# Nanobody substitutions at the Enterococcus DhaM interface

A leucine on an exposed strand marked the centre of the modelled site on Enterococcus DhaM, the phosphoryl donor subunit of dihydroxyacetone kinase, and offered its backbone for hydrogen bonding. All structures and outcomes here were computed, with each effect judged from a structure prediction model's rating of the interface and nothing measured at the bench.

Target sequence: MNGILLVSHSKKITDGLKEMIEEMIGTDSKASIYSLGGMEDGRLGTSATKILDGIQECKDFRNIFIFCDIGSAVLSAEVAIEMASEELLKKIMLIDAPLVEGAFTVSVQASVMNSKEDILKDILSYY

Starting nanobody: QVQLVESGGGLVQAGGSLRLSCAASGRTSDIASMGWFRQAQGKEREFVATINFDLGITYYTNSVKGRFTISRDDATNTVYLQMNSLKPEDTAIYYCAADNIPRLFRPTEVSVYDYWGQGTQVTVSS

Backbone model:
Amino acid sequence: MNGILLVSHSKKITDGLKEMIEEMIGTDSKASIYSLGGMEDGRLGTSATKILDGIQECKDFRNIFIFCDIGSAVLSAEVAIEMASEELLKKIMLIDAPLVEGAFTVSVQASVMNSKEDILKDILSYY
Amino acid sequence: QVQLVESGGGLVQAGGSLRLSCAASGRTSDIASMGWFRQAQGKEREFVATINFDLGITYYTNSVKGRFTISRDDATNTVYLQMNSLKPEDTAIYYCAADNIPRLFRPTEVSVYDYWGQGTQVTVSS
Repeated sequence: MNGILLVSHSKKITDGLKEMIEEMIGTDSKASIYSLGGMEDGRLGTSATKILDGIQECKDFRNIFIFCDIGSAVLSAEVAIEMASEELLKKIMLIDAPLVEGAFTVSVQASVMNSKEDILKDILSYY
Repeated sequence: QVQLVESGGGLVQAGGSLRLSCAASGRTSDIASMGWFRQAQGKEREFVATINFDLGITYYTNSVKGRFTISRDDATNTVYLQMNSLKPEDTAIYYCAADNIPRLFRPTEVSVYDYWGQGTQVTVSS
């Protein structure tokens, strides 16, 4: 299993992106998509605690890929990553690519692949 | 805590070569990438090269591409910068840097890196 963690200041953005990705990759996929945009109560903003909770839900997964929309969302994700255990850090990769395009590209490969190198091959060709 | 120690700087004629080394010690298991920055007198510290430890992916600033090569010795937590075809404009203090966030892309900003060495002087004479 691979975790795809979507971070934005807007819950609606990450909810919509999650829906679009899940429609594409189907129901029997190796990728689990997590909408982590917005604050815990749904307000605009980012929450390192919410992101860390998403990371911890993926503790038994092979890989955890995190995507952010803009600069302050990246800072919240970095804080969450720094709070994660040493074991989880080995599974995490913060992908500094455009949220929509990056998450789609990685999710397609993560839906069928297990190794980090194979999953990231396509996105590496773009950057 | 991570400590970074650079070595290998010096004076060299234009067209020559130098190899810089950066040895990491302390909590090196937290390091996700290492790289090199440089600062010429009166200028801002600028990105030179970086290597991602997980995937071995390297990035270079345009002015050094094809001349400089970054590499890593996995066994010793040492990163090297092989500098060939050196030019007077390569004259600078070279700093080793380390980042503990496992990330793909954006390795070029000074603010990304948590740990820094003291620097080693490279001087290229014409």

Numbering is sequential along each chain, without an antibody scheme. The binder's CDR3 lay along target Leu94, with Pro102 and Leu104 hydrogen-bonding to it backbone to backbone. On one side was an acidic stretch of the target (Glu78, Glu82, Glu86), and on the other a hydrophobic patch (Ile95, Leu120, Ile123, Leu124, Tyr127). Every substitution below was in the binder, made on the best design so far.

## The strand and its flanks

Design 1 changed Asp30 to Arg, Ile101 to Asn and Pro102 to Met, and scored far below the start. No reliable pose emerged. Ile101 had rested against target Glu78, Ile81, Glu82 and Leu94, and Pro102 against target Ile92. A polar asparagine and a flexible methionine may have unsettled this close fit.

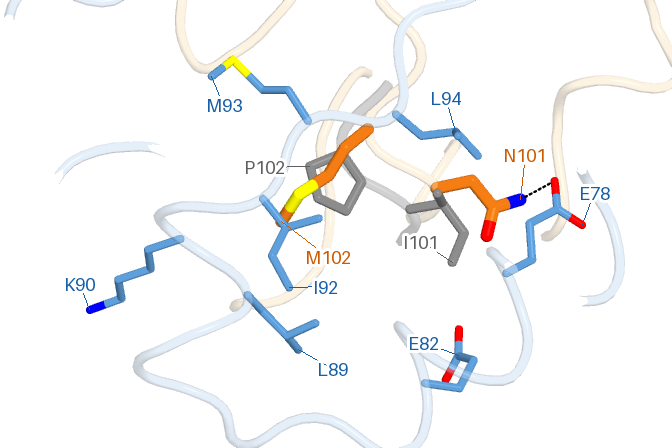
Binder Pro102 to Met and Ile101 to Asn near target Glu78, Glu82, Ile92 and Leu94, with old side chains gray, new ones orange and target residues blue. Throughout, dashed lines are the polar contacts of just the one model drawn; only those that persist from model to model count as bonds in the text.

Design 2, with Ile57 to Phe, Phe105 to Asp and Arg106 to His, was plainly inferior by the score. Position 57 still touched target Leu124. Asp105, however, replaced a ring on the hydrophobic patch with a negative charge beside target Asp96, and His106 lacked arginine's salt bridge to that aspartate. Repulsion probably contributed, and binder Leu104 also lost its backbone bond to target Asp96.

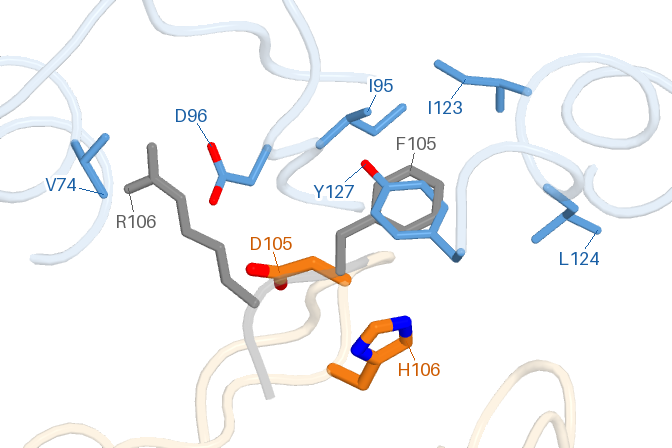
Binder Phe105 to Asp and Arg106 to His near target Ile95, Asp96 and Tyr127.

In design 3, Asp54 to Ser, Ile57 to Arg and Phe105 to Gly were together predicted to be beneficial, and were carried forward. Ser54 exchanged a salt bridge with target Lys116 for a hydrogen bond, while Arg57 stayed against target Leu124. Gly105 gave up most of the ring's contacts, but binder Leu104 reached target Tyr127 and Pro102 gained target Ile81 and Leu89. The loop may have reseated favorably, although Arg106 lost its salt bridge to target Asp96.

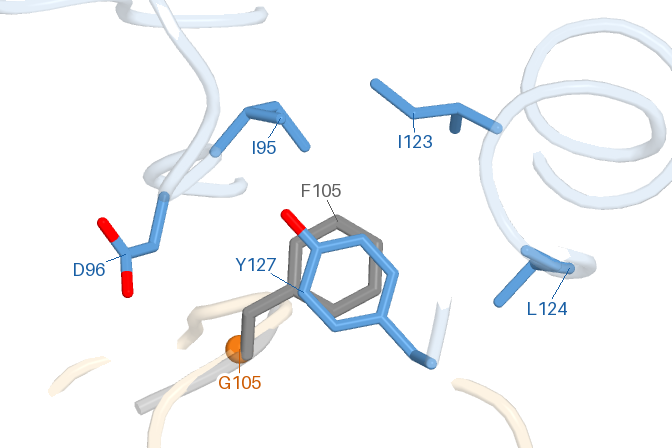
Binder Phe105 to Gly near target Ile95, Asp96, Leu124 and Tyr127.

Predicted affinity was far lower for design 4, which combined Ser29 to Lys, Arg103 to Gly and Arg106 to Pro. The model could not place it with confidence. Glycine removed Arg103's salt bridge with target Glu78 and its contact with target Leu94, a plausible cost. Ser29 had hydrogen-bonded to target Glu86, and Arg106 had touched target Asp96.

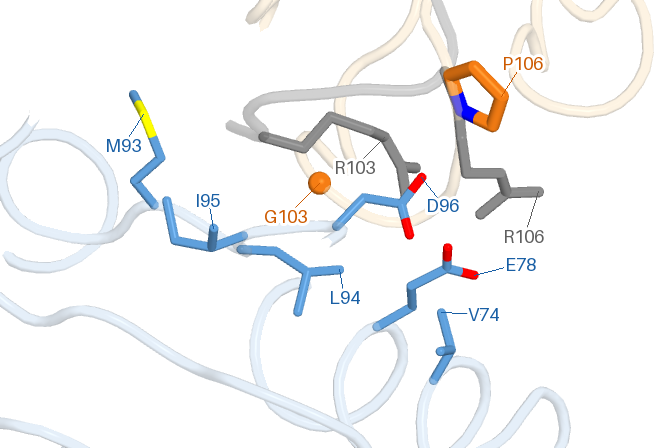
Binder Arg103 to Gly and Arg106 to Pro, laid onto the earlier pose near target Glu78, Leu94 and Asp96.

Design 5 introduced Leu55 to Phe, Asn100 to Asp and Pro102 to Phe, and was predicted to be strongly deleterious. Its pose was uncertain. Asp100 put a negative charge where asparagine had grazed target Glu82. The rings may also have been too bulky where Leu55 had met target Met93 and Lys116, and where Pro102 had met the strand.

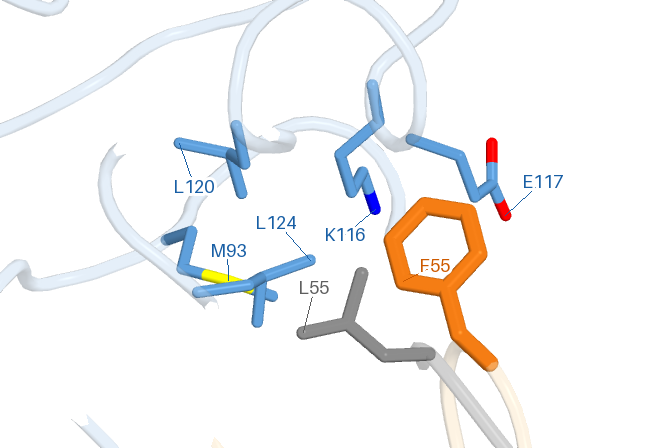
Binder Leu55 to Phe, laid onto the earlier pose near target Met93, Lys116 and Leu120.

## The hydrophobic patch and the strand

Ser29 to Met, Leu104 to Ile and Arg106 to Pro left design 6 plainly below the best design so far. Ile104 kept leucine's contacts and backbone bonds and added target Leu120, so its contacts did not explain the drop. Met29 touched target Glu86 without serine's hydrogen bond, and Pro106 traded target Asp96 for Tyr127. Losing these polar side chains beside acidic residues may have mattered.

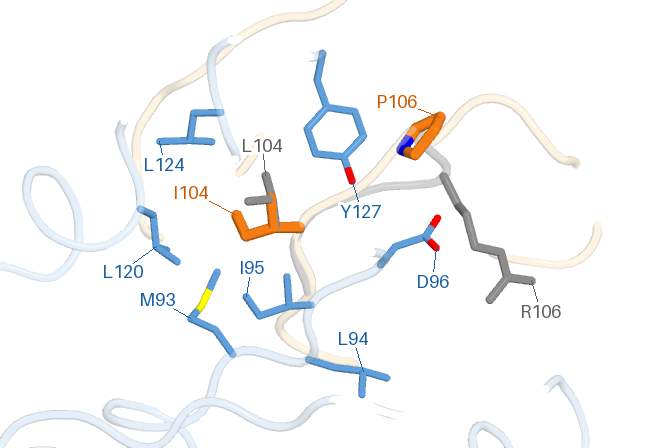
Binder Leu104 to Ile and Arg106 to Pro near target Ile95, Asp96, Leu120 and Tyr127.

Design 7 carried Asn100 to Phe, Arg103 to Phe and Gly105 to His, a set expected to hurt greatly. It yielded no dependable pose. Phe103 could not supply the salt bridge to target Glu78, and rings at 100 and 105 may have crowded positions that had only brushed the target.

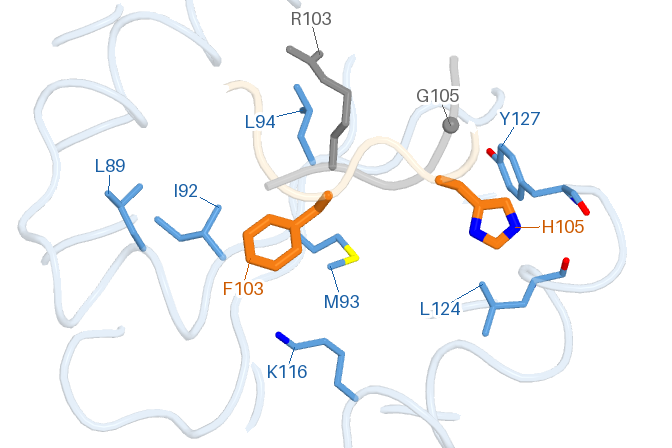
Binder Arg103 to Phe and Gly105 to His, laid onto the earlier pose near target Met93, Leu94 and Tyr127.

## The acidic helix and its end

With Ser33 to Ala, Asn100 to Lys and Asp114 to Ser, design 8 had higher predicted affinity and became the best design so far. Lys100 formed a salt bridge with target Glu82, while Ser114 removed a negative charge that had sat near it. Binder Arg106 also gained a salt bridge to target Glu78. Better charge matching was the likely reason, since position 33 made no steady contact before or after.

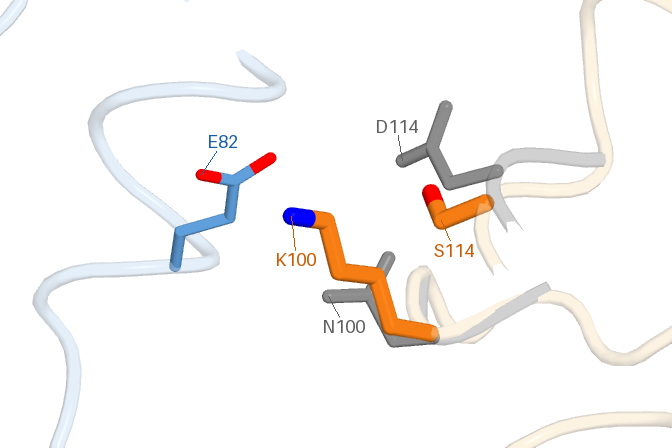
Binder Asn100 to Lys and Asp114 to Ser beside target Glu82.

Design 9, Asp30 to Ile with Pro107 to Val, scored above design 8, and both substitutions were kept. Asp30 had by then had no steady partner, whereas Ile30 settled against target Glu86 and Leu89, probably burying useful nonpolar surface. Binder Arg27 gained a salt bridge to target Glu86, though Pro102 drew away from target Ile81 and Leu89. Neither residue at 107 made steady contact.

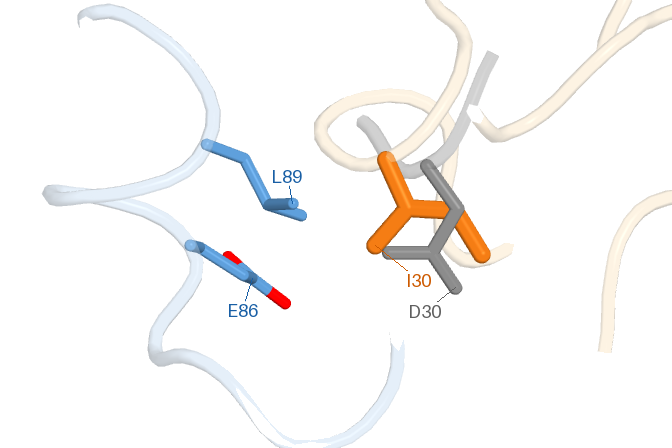
Binder Asp30 to Ile beside target Glu86 and Leu89.

## The strand and the C-terminal helix

Design 10 substituted Arg57 to Ile, Pro102 to Trp and Arg103 to Tyr, and was far inferior by the score. No convincing pose was found. Isoleucine could not reproduce Arg57's hydrogen bonds to the backbone of target Leu124 and Tyr127. Tyrosine removed a charge facing target Glu78, and tryptophan was probably too large for proline's place.

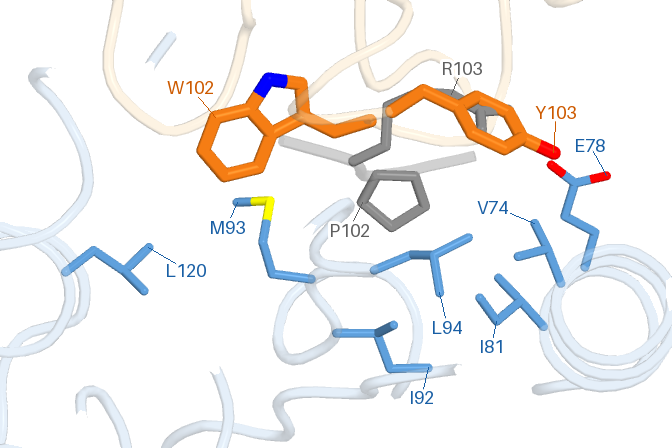
Binder Pro102 to Trp and Arg103 to Tyr, laid onto the earlier pose near target Glu78, Ile92 and Leu94.

Leu55 to Val, Arg57 to Gly and Pro102 to Phe gave design 11 a much lower predicted affinity. Val55 lost target Met93 and Leu120 while gaining Leu124, and Gly57 no longer held the target's helix end. Phe102 kept the backbone bond to target Leu94 but left Ile92 for Leu89, Lys90 and Met93, suggesting that the ring did not fit where proline had.

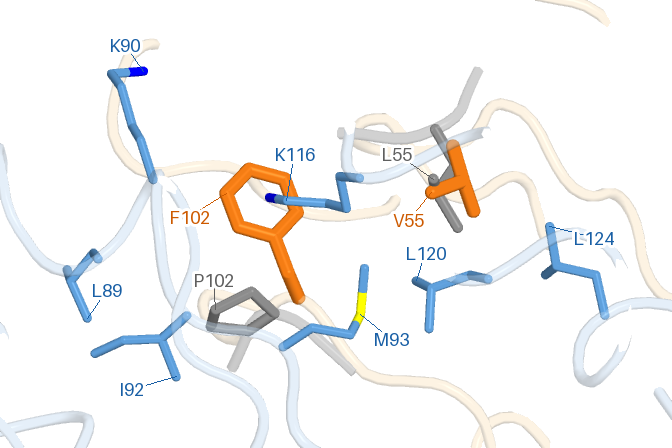
Binder Pro102 to Phe and Leu55 to Val near target Leu89, Ile92, Met93 and Lys116.

Design 12 paired Tyr59 to Gly with Arg106 to Lys, was predicted to be neutral and was not adopted. Gly59 lost tyrosine's contact with target Tyr127. Lys106 stayed against target Asp96 without the salt bridge to target Glu78. Both lost interactions therefore appeared dispensable here, perhaps because lysine preserved the positive charge.

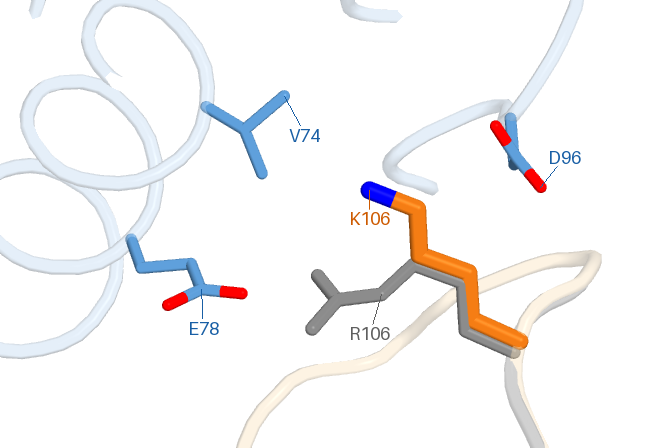
Binder Arg106 to Lys near target Val74, Glu78 and Asp96.

## The centre of CDR3

Design 13 brought Ile30 to Leu, Arg103 to Asp and Leu104 to Asn, and fell far below the best design so far. Its placement was unresolved. Leu30 was a conservative swap, but Asp103 reversed the charge facing target Glu78, and Asn104 put a polar amide where leucine had filled the hydrophobic patch. Either could have been costly.

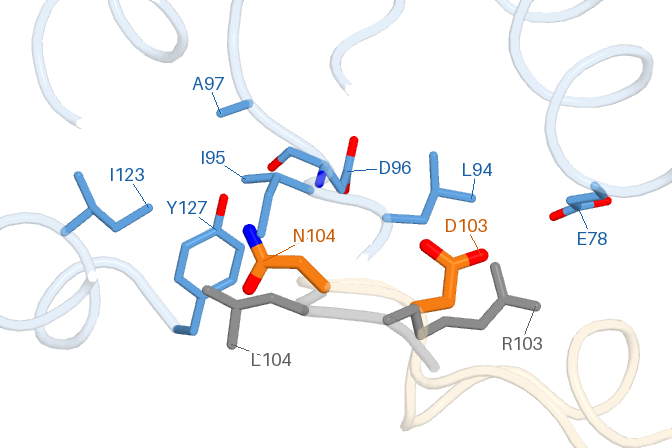
Binder Leu104 to Asn and Arg103 to Asp, laid onto the earlier pose near target Glu78, Leu94 and Ile95.

In design 14, Pro102 to Tyr and Arg106 to Tyr were expected to hurt substantially. Like phenylalanine, Tyr102 left target Ile92 for Leu89, Lys90 and Met93. Tyr106 lost arginine's hold on target Glu78 and Asp96. Binder Arg57 also lost its hydrogen bonds to the helix end, and Tyr59 its contact there, suggesting that the disturbance spread to CDR2.

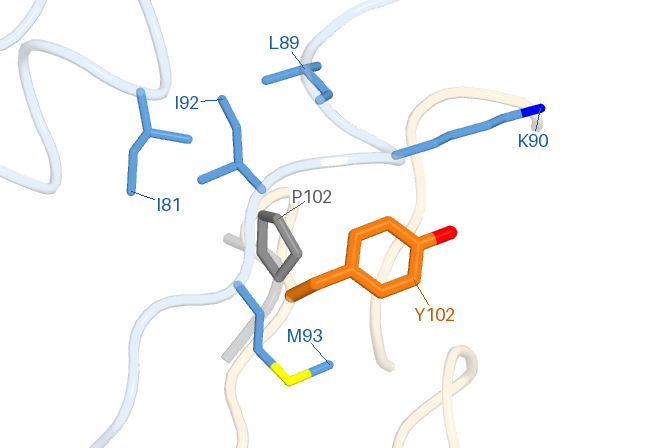
Binder Pro102 to Tyr near target Leu89, Lys90, Ile92 and Met93.

Design 15, with Ile101 to Leu and Gly105 to Leu, was predicted to be strongly deleterious. Leu101 kept target Glu78 and Ile81 but lost Glu82 and Leu94, hinting that isoleucine's branching mattered. Leu105 gained contacts with target Asp96, Ala97 and Tyr127, yet binder Arg57 and Tyr59 again lost those same links to the helix end. Added local contact apparently did not compensate.

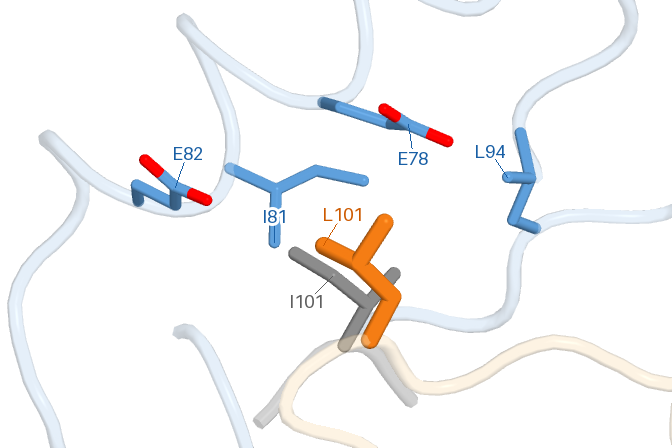
Binder Ile101 to Leu near target Glu78, Ile81, Glu82 and Leu94.

## The overall best design

Design 9 was the best overall, with a confidently modelled interface and much higher predicted affinity than the start. It combined the substitutions of designs 3, 8 and 9.

Final nanobody: QVQLVESGGGLVQAGGSLRLSCAASGRTSIIAAMGWFRQAQGKEREFVATINFSLGRTYYTNSVKGRFTISRDDATNTVYLQMNSLKPEDTAIYYCAADKIPRLGRVTEVSVYSYWGQGTQVTVSS

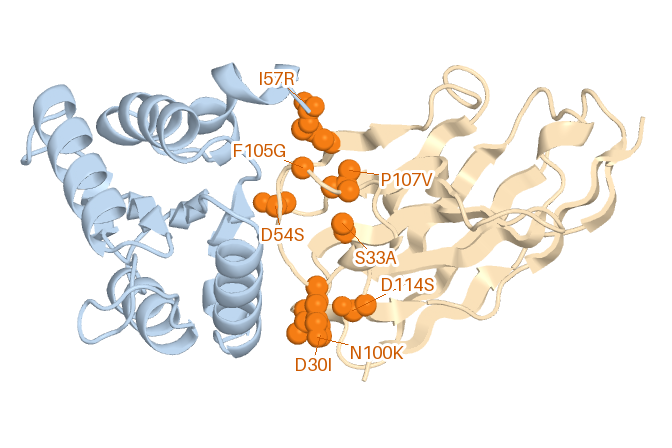
The final complex, with the target pale blue, the binder pale orange and side chains that differ from the start as orange spheres.

## What the predictions favored

Because substitutions always came in groups, preferences at single positions remain inferences. The predictions favored keeping the binder's core of Ile101, Pro102, Arg103 and Leu104 along target Leu94. That meant a branched hydrophobe at 101, compact proline at 102, a positive charge facing target Glu78 at 103, and leucine in the hydrophobic patch at 104. Every design that altered this core scored lower.

Around it, they favored positive binder side chains towards the target's acids: Lys100, Arg27, and arginine or lysine at 106. Ile30 suited target Leu89, Ser29 and Ser54 supplied hydrogen bonds, Leu55 covered target Met93 and Leu120, and Arg57 held the helix end. Glycine sufficed at 105.

The predictions argued against bulky residues at binder position 102, loss of positive charge at 103 or 106, and acidic side chains near target Glu78, Glu82 or Asp96.